# Side-chain replacements in a minibinder for ferric uptake regulation protein

The target is the ferric uptake regulation protein from Pseudomonadota.

Target sequence: MDLIKQLRDTGIKITQHKLAILELFAEHKHLDAFKIAKTLQNKGIEISLATIYRILSSFEEHKIITKHNFGNEHANYELAVSNEHHDHLICLKCSKVIEFVSDEIEELQLQIAKQNNFEVKSHTLNLYGLCSECKLPAAN

Starting binder sequence: NIIISIRRISKEWYEVTVRRVSTGIALTFRQPVDNGWSLYGIREVAKLRLAILELKEEMREGLLANQ

Backbone model:
């Protein structure tokens, strides 16, 4: 998917706030609205949370970003690239998201598709559990 | 037309160059090897970074023209 063409074709007016948010998506694989707000505030960019949600909704509507519900309190967003790799480890306790790509998993998925004469367009693999910090016993 | 070059320059870094052929506008940046991006994902990030640069240049030129 050509993100440059999507930006041009949508007719979305490009503002300083929208550019700043797009830059964050070029720097961070996964973002929620609160991380966006905090990061922009640290960069000295004033923007309300309401404005952030409005921009995220517009980008999602025009398929610039994809919204994910990983079961945590806040929706996660990432660039709407082809579903080349969207594999995640999700901590049920702290909501940490670890991205991974395994060539062996990708090869097995394609092998299964080939065996069934199936053309794969996308996939999602989410593994839910506890991260290295959260799986440690408390002080006993 | 957009040309993207991804070259591994060390254990930890890719060097990524992206250029729009029609305008010659280009940028080069370093991408961490272990940052969770596939090579396809890095190409899409490069296209986005180029688009942002182009939009910033357009906005800057508009500001100068208004002064």
């Amino acid at each position: 998917m050509d993100l440059i063409k999507q930006l041009r074709d949508t007719g979305i007016k490009i503002t300083q706030h929208k550019l700043a948010i797009l830059e964050l998506f070029a720097e961070h694989k996964h973002l929620d609205a609160f991380k966006i707000a905090k990061t922009l505030q640290n960069k000295g960019i004033e923007i309300s949370l309401a404005t952030i949600y409005r921009i995220l909704s517009s980008f999602e509507e025009h398929k610039i970003i994809t919204k994910h519900n990983f079961g945590n309190e806040h929706a996660n967003y990432e660039l709407a690239v082809s579903n080349e790799h969207h594999d995640h480890l999700i901590c049920l306790k702290c909501s940490k998201v670890i991205e991974f790509v395994s060539d062996e998993i990708e090869e097995l998925q394609l092998q299964i598709a080939k065996q069934n004469n199936f053309e794969v367009k996308s996939h999602t693999l989410n593994l839910y559990g506890l991260c290295s910090e959260c799986k440690l016993p408390a002080a006993n | 037309n957009i040309i993207i070059s991804i070259r591994r320059i060390s254990k930890e870094w890719y060097e990524v160059t992206v250029r729009r052929v029609s305008t010659g506008i280009a940028l080069t940046f370093r991408q961490p090897v272990d940052n969770g991006w596939s090579l396809y994902g890095i190409r899409e990030v490069a296209k986005l970074r180029l688009a942002i640069l182009e939009l910033k240049e357009e906005m800057r030129e508009g500001l100068l023209a208004n002064q």

All structures and binding effects described here come from computation, not measurement.

## Arg49→Gln and Ile52→Tyr

The Arg49→Gln, Ile52→Tyr mutant, modelled with the target, appears to bind far more weakly than the starting sequence, which remains the parent. In the parent's helix, Arg49 lies against target Ala26, and Ile52 against target Leu22 and Glu23. The mutant cannot be placed reliably on the target. Tyrosine may be too bulky here, but the two effects cannot be separated.

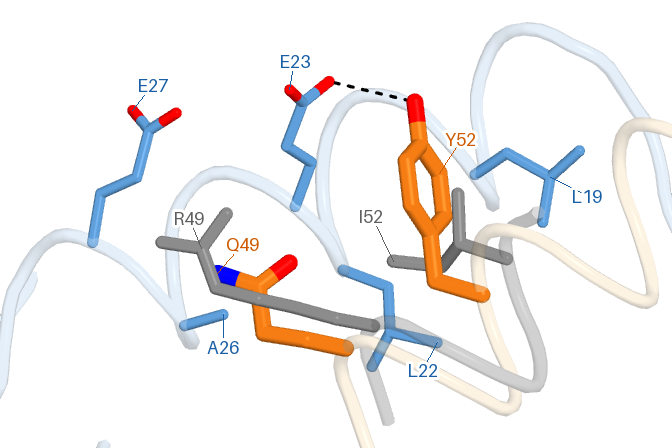
Ile52→Tyr and Arg49→Gln near target Leu22, Glu23 and Ala26, with old side chains gray, new ones orange and target residues blue. These views use one predicted model apiece and draw its polar contacts as dashes; only those that persist from model to model count as bonds in the text.

## Arg20→Ala and Val45→Glu

If the binder acquires Arg20→Ala and Val45→Glu, the complex is predicted to be far less stable, so neither is kept. Arg20, on the binder's second strand, only grazes target Ile4, while the helical Val45 rests on target Ala26. No dependable binding arrangement emerges for the mutant. Burying a carboxylate against alanine's methyl group is one plausible cost.

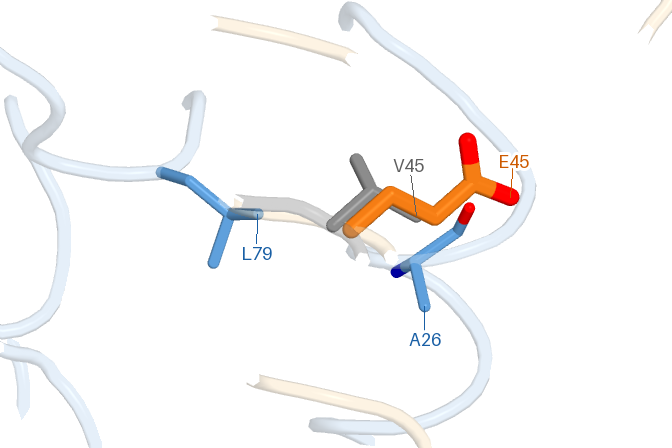
Val45→Glu near target Ala26 and Leu79, with the mutant superimposed on the parent's pose.

## Tyr40→Thr, Leu48→Ala and Ile52→Leu

Set against the parent sequence, the Tyr40→Thr, Leu48→Ala, Ile52→Leu mutant has inferior predicted binding and is dropped. Along the binder helix, Thr40 loses tyrosine's contacts with target Ser82 and Glu84. Ala48 gives up target Ala26 and Leu79 and merely brushes Leu3. Leu52 adds target Leu3 and Leu19, but the binder shifts, and its Leu55 and Met59 leave target Leu19. The smaller side chains probably underfill the interface.

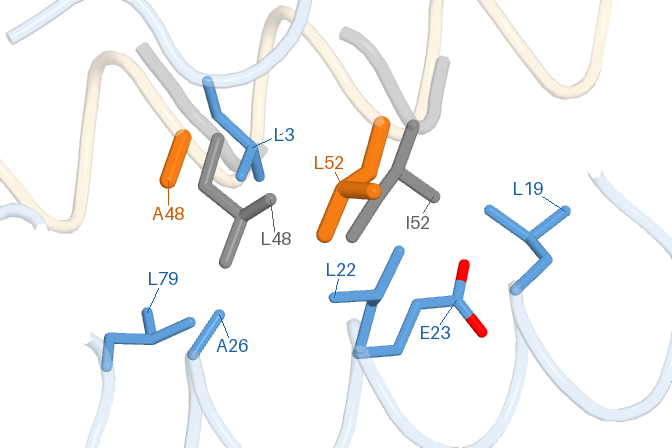
Ile52→Leu and Leu48→Ala among target Leu3, Leu19, Leu22, Ala26 and Leu79.

## Trp37→Phe, Leu55→Phe and Lys56→Arg

Relative to the parent sequence, Trp37→Phe, Leu55→Phe and Lys56→Arg make the modelled interaction stronger, and all are carried forward. In a binder loop, Phe37 keeps target Lys29 and adds Ala26 and His28. On the helix, Phe55 reaches beyond target Leu19 to Leu7, Arg8 and Ile14, a largely nonpolar patch suited to a ring. Arg56 preserves the salt bridge to target Glu23 and, like binder Ile52, gains target Leu19. Broader packing may explain the shared gain.

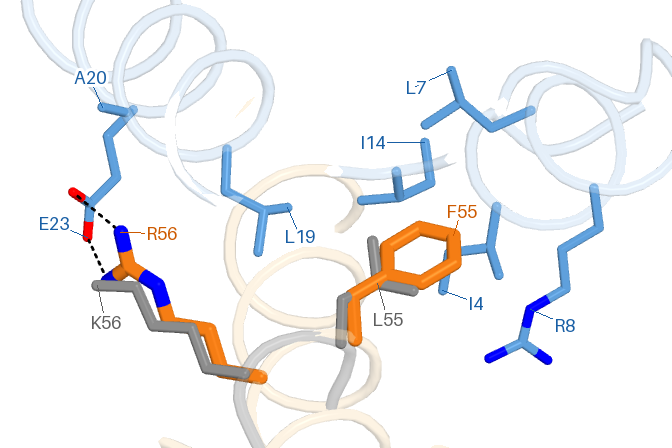
Leu55→Phe and Lys56→Arg beside target Leu7, Arg8, Ile14, Leu19 and Glu23.

## Glu44→Ala and Lys47→Asn

The predicted outcome of Glu44→Ala and Lys47→Asn for target engagement is an improvement, and both helix replacements join the parent sequence. Position 44 trades target Val81 for Leu79. Whereas Lys47 hardly reaches target Ile4, Asn47 hydrogen-bonds to the backbone of target Met1 and Leu3 and lies against Asp2 and Leu3. A short amide seems well matched to that exposed backbone, although the alanine may also contribute.

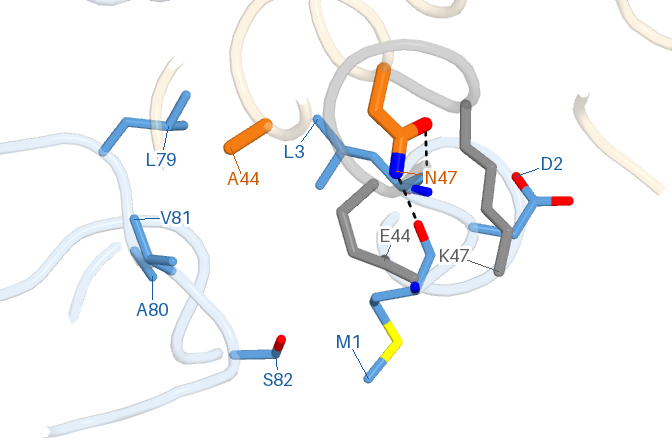
Lys47→Asn and Glu44→Ala with target Met1, Asp2, Leu3, Leu79 and Val81.

## Ala51→Ile and Arg56→Phe

Modelled in the complex, the Ala51→Ile, Arg56→Phe mutant looks like a much weaker binder and is discarded. Phe56 cannot form arginine's salt bridge with target Glu23 and only skims that residue and Leu19. Ile51 meets target Ile4 as alanine does, but binder Arg20 loses its salt bridge to target Asp2, and binder Asn47 loses target Leu3. Lost charge pairing and crowding at position 51 could both matter.

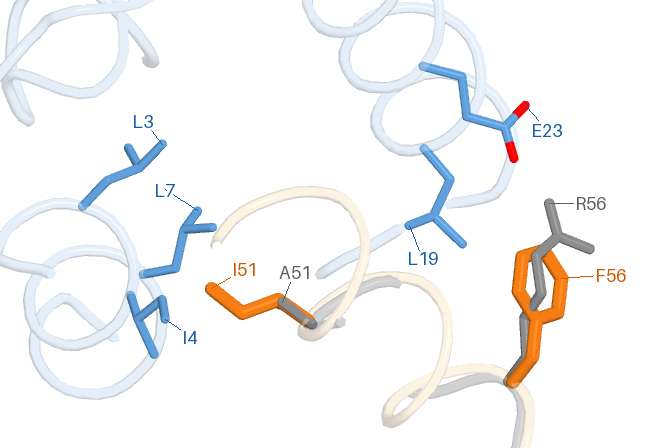
Ala51→Ile and Arg56→Phe near target Ile4, Leu19 and Glu23, with the parent superimposed on the mutant's pose.

## Asn1→Leu and Arg20→Ile

Assuming the binder takes on Asn1→Leu and Arg20→Ile, the complex is expected to be much less stable, and the parent sequence stands. Position 1 makes no lasting target contact in either form. Ile20 forfeits the salt bridge to target Asp2, while binder Ala44 and Asn47 lose target Leu79 and Leu3, respectively. Removing the arginine is the likelier cause, though it is not tested alone.

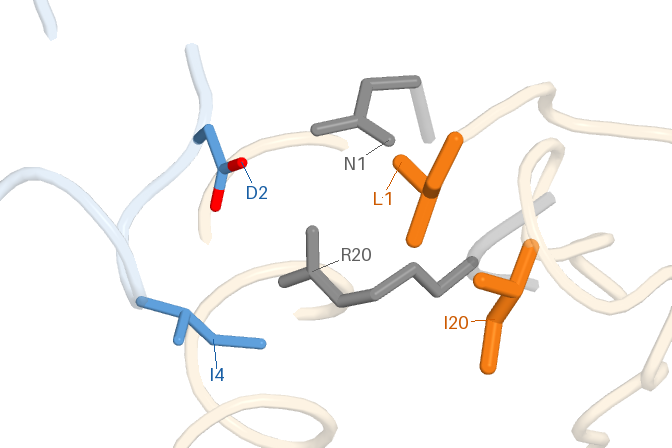
Arg20→Ile and Asn1→Leu shown with target Asp2 and Ile4.

## Phe37→Trp and Tyr40→Arg

When the Phe37→Trp, Tyr40→Arg mutant is compared with the parent sequence, its computed binding is superior, and it becomes the new parent. Either ring at position 37 sits against target His28 and Lys29. Tyr40 by now only grazes target Val81, whereas Arg40 hydrogen-bonds to the backbone of target Asn83. A long, flexible donor may reach this target loop more easily.

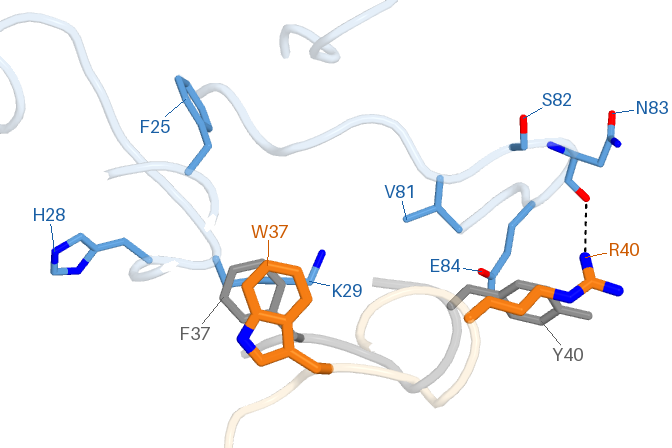
Phe37→Trp and Tyr40→Arg beside target His28, Lys29, Val81 and Asn83.

## Trp37→Arg, Phe55→Leu and Ala65→Pro

Relative to the parent sequence, Trp37→Arg, Phe55→Leu and Ala65→Pro leave the predicted interaction about as strong, and none is adopted. Arg37 stays on target Lys29 and hydrogen-bonds to the backbone of Phe25 and His28. Leu55 keeps target Ile4, Ile14 and Leu19 but loses Leu7, and Pro65 newly brushes target Lys13. Binder Ser38, Arg40 and Arg49 lose hydrogen bonds to the target, so gains and losses may cancel.

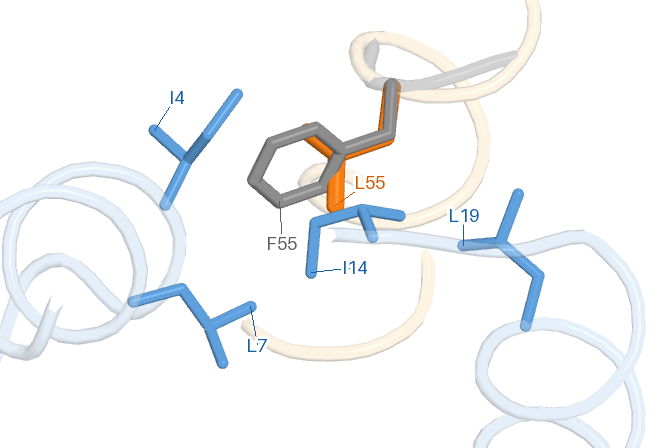
Phe55→Leu among target Ile4, Leu7, Ile14 and Leu19, with the parent overlaid on the mutant's pose.

## Arg20→Met and Asn47→Lys

The computed result of Arg20→Met and Asn47→Lys is a loss of target engagement, so the parent sequence is retained. Met20 exchanges the salt bridge with target Asp2 for a glancing touch on Ile4. Lys47 still meets target Leu3 but lacks asparagine's bonds to the Met1 and Leu3 backbone. A new salt bridge from binder Glu54 to target Arg8 apparently fails to compensate.

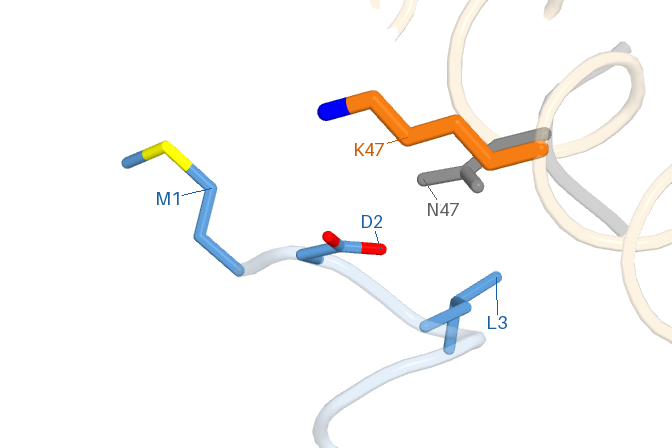
Asn47→Lys next to target Met1, Asp2 and Leu3.

## Ile2→Phe, Phe55→Trp and Arg56→Tyr

The Ile2→Phe, Phe55→Trp, Arg56→Tyr mutant is, as modelled, a weaker binder than the parent sequence and is not kept. Phe2, on the first strand, still touches target Asp2, and Trp55 covers the same target residues as phenylalanine. Tyr56 turns the salt bridge with target Glu23 into a hydrogen bond, and binder Met59 loses target Ile14. The missing charge or the larger ring at 55 may be responsible.

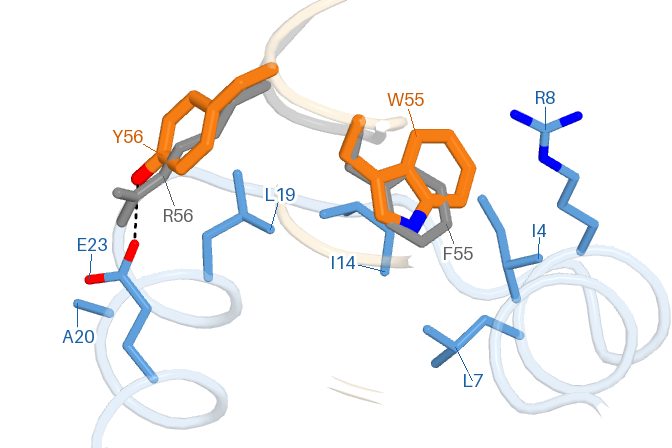
Phe55→Trp and Arg56→Tyr with target Ile4, Leu7, Ile14, Leu19 and Glu23.

## Asn35→Ser, Trp37→Phe and Leu64→Ile

With Asn35→Ser, Trp37→Phe and Leu64→Ile in the binder, the complex is expected to be about as stable as before, and the parent sequence is unchanged. Loop positions 35 and 64 make no persistent target contact before or after. Phe37 holds target His28 and Lys29 as tryptophan does. Binder Arg49 loses its hydrogen bond to the target Ala26 backbone without evident cost.

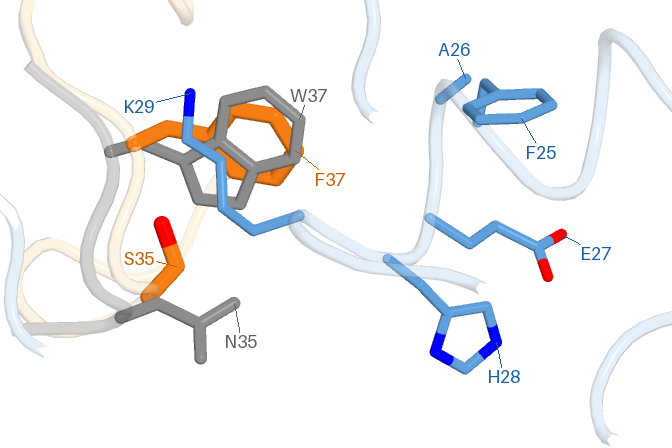
Trp37→Phe and Asn35→Ser shown with target Phe25 through Lys29.

## Leu64→Ile and Ala65→Pro

Set beside the parent sequence, the Leu64→Ile, Ala65→Pro mutant shows superior predicted binding, and both replacements are carried forward. These tail positions go from no regular contact to lightly touching target Ile14. Further along, binder Asn66 hydrogen-bonds to target Gln16, and binder Gln67 pairs with that residue backbone to backbone. Each replacement has already appeared in a neutral mutant, so the branched side chain and rigid proline may position the tail jointly.

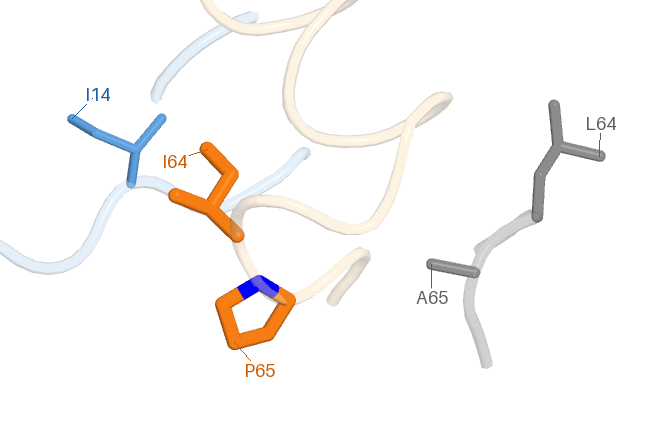
Leu64→Ile and Ala65→Pro near target Ile14, with the parent superimposed on the mutant's pose.

## Ile4→Val and Trp37→Phe

Compared with the parent sequence, Ile4→Val and Trp37→Phe make the modelled interaction neither clearly stronger nor weaker, and they are left out. Binder position 4, on the first strand, has no settled target contact with either side chain. Phe37 retains target His28 and Lys29, suggesting that the smaller ring suffices.

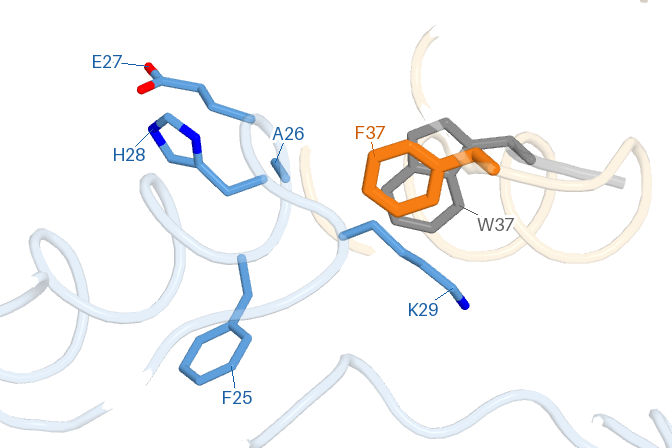
Trp37→Phe beside target His28, Lys29 and their neighbours.

## Trp13→Asp and Trp37→Phe

The predicted effect of Trp13→Asp and Trp37→Phe on target engagement is essentially no change, so the parent sequence stays. Neither tryptophan nor aspartate at strand position 13 engages the target consistently, which may be why so drastic a swap is tolerated. Phe37 again preserves the contacts with target His28 and Lys29.

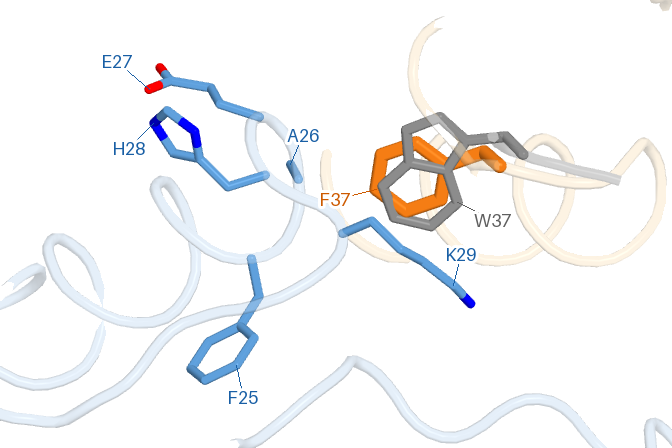
Trp37→Phe alongside the target stretch from Phe25 to Lys29.

## Arg40→Tyr and Asn47→Lys

In the modelled complex, the Arg40→Tyr, Asn47→Lys mutant seems a weaker binder and is set aside. Arg40 lies against target Glu84 in this parent, whereas Tyr40 meets target His86. Lys47 loses asparagine's hold on target Met1 and Leu3, and binder Ser38 no longer bonds to target Glu84. New hydrogen bonds from binder Asn1 and Ile4 to target Ser102 and Glu99, respectively, do not appear to repay these losses.

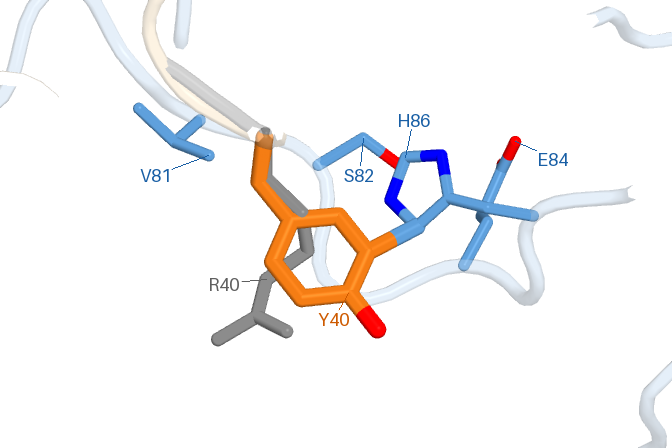
Arg40→Tyr near target Glu84 and His86, with the parent overlaid on the mutant's pose.

## Trp37→Gln and Leu48→Ser

Should the binder acquire Trp37→Gln and Leu48→Ser, the complex is predicted to be far less stable, and neither is kept. In the parent sequence, Trp37 rests on target His28 and Lys29, while Leu48 nestles among target Leu3, Leu22, Phe25, Ala26 and Leu79. The mutant has no trustworthy placement. A small, polar serine probably leaves that hydrophobic hollow unfilled, though Gln37 may add to the loss.

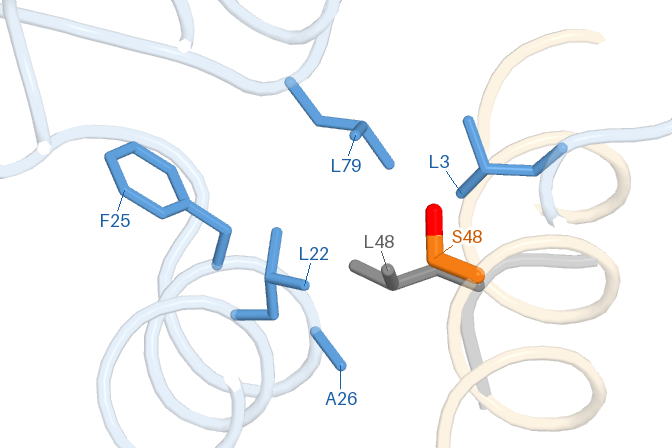
Leu48→Ser among target Leu3, Leu22, Phe25, Ala26 and Leu79, with the mutant superimposed on the parent's pose.

## The resulting design

The best design carries Tyr40→Arg, Glu44→Ala, Lys47→Asn, Leu55→Phe, Lys56→Arg, Leu64→Ile and Ala65→Pro, with position 37 back at tryptophan. It is predicted to bind far better than the starting sequence, and its interface is modelled with confidence.

Final binder sequence: NIIISIRRISKEWYEVTVRRVSTGIALTFRQPVDNGWSLRGIRAVANLRLAILEFREEMREGLIPNQ

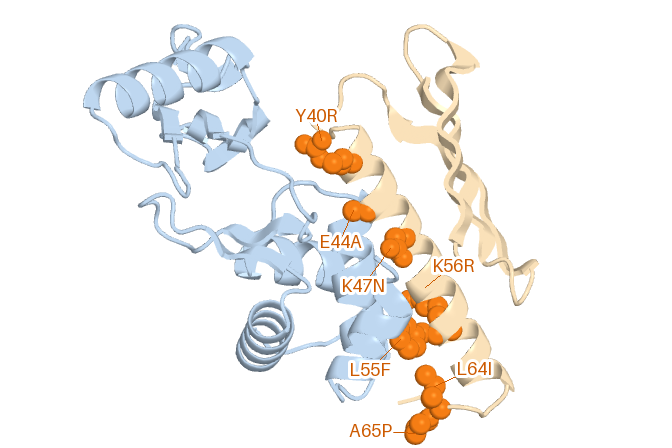
The whole final complex, with the target pale blue, the binder pale orange and side chains that differ from the start as orange spheres.

## What this target wants from a binder

The predictions favor a binder helix with a hydrophobic face, although every mutant combines replacements, so single-position preferences are inferences. Leu48 fills the hollow around target Leu22, Phe25 and Leu79, flanked by Val45, Ile52 and the small Ala44 and Ala51. Phe55 covers target Ile4, Leu7, Ile14 and Leu19, where leucine may also serve.

Around this core, the favored polar residues are Asn47 for the target's N-terminal backbone, a positive charge at 56 for target Glu23, and Arg40 for the target loop around Asn83 and Glu84. Binder Arg20 pairs with target Asp2, and every mutant replacing it fares worse, though one does so before that salt bridge appears. Position 37 accepts tryptophan or phenylalanine against target His28 and Lys29, and perhaps arginine. Ile64 with Pro65 appears to help the binder's tail reach target Gln16.

The predictions argue against a small or polar residue at 48, a charge at 45, extra bulk at 51 or 52, lysine at 47, and an uncharged aromatic residue at 56.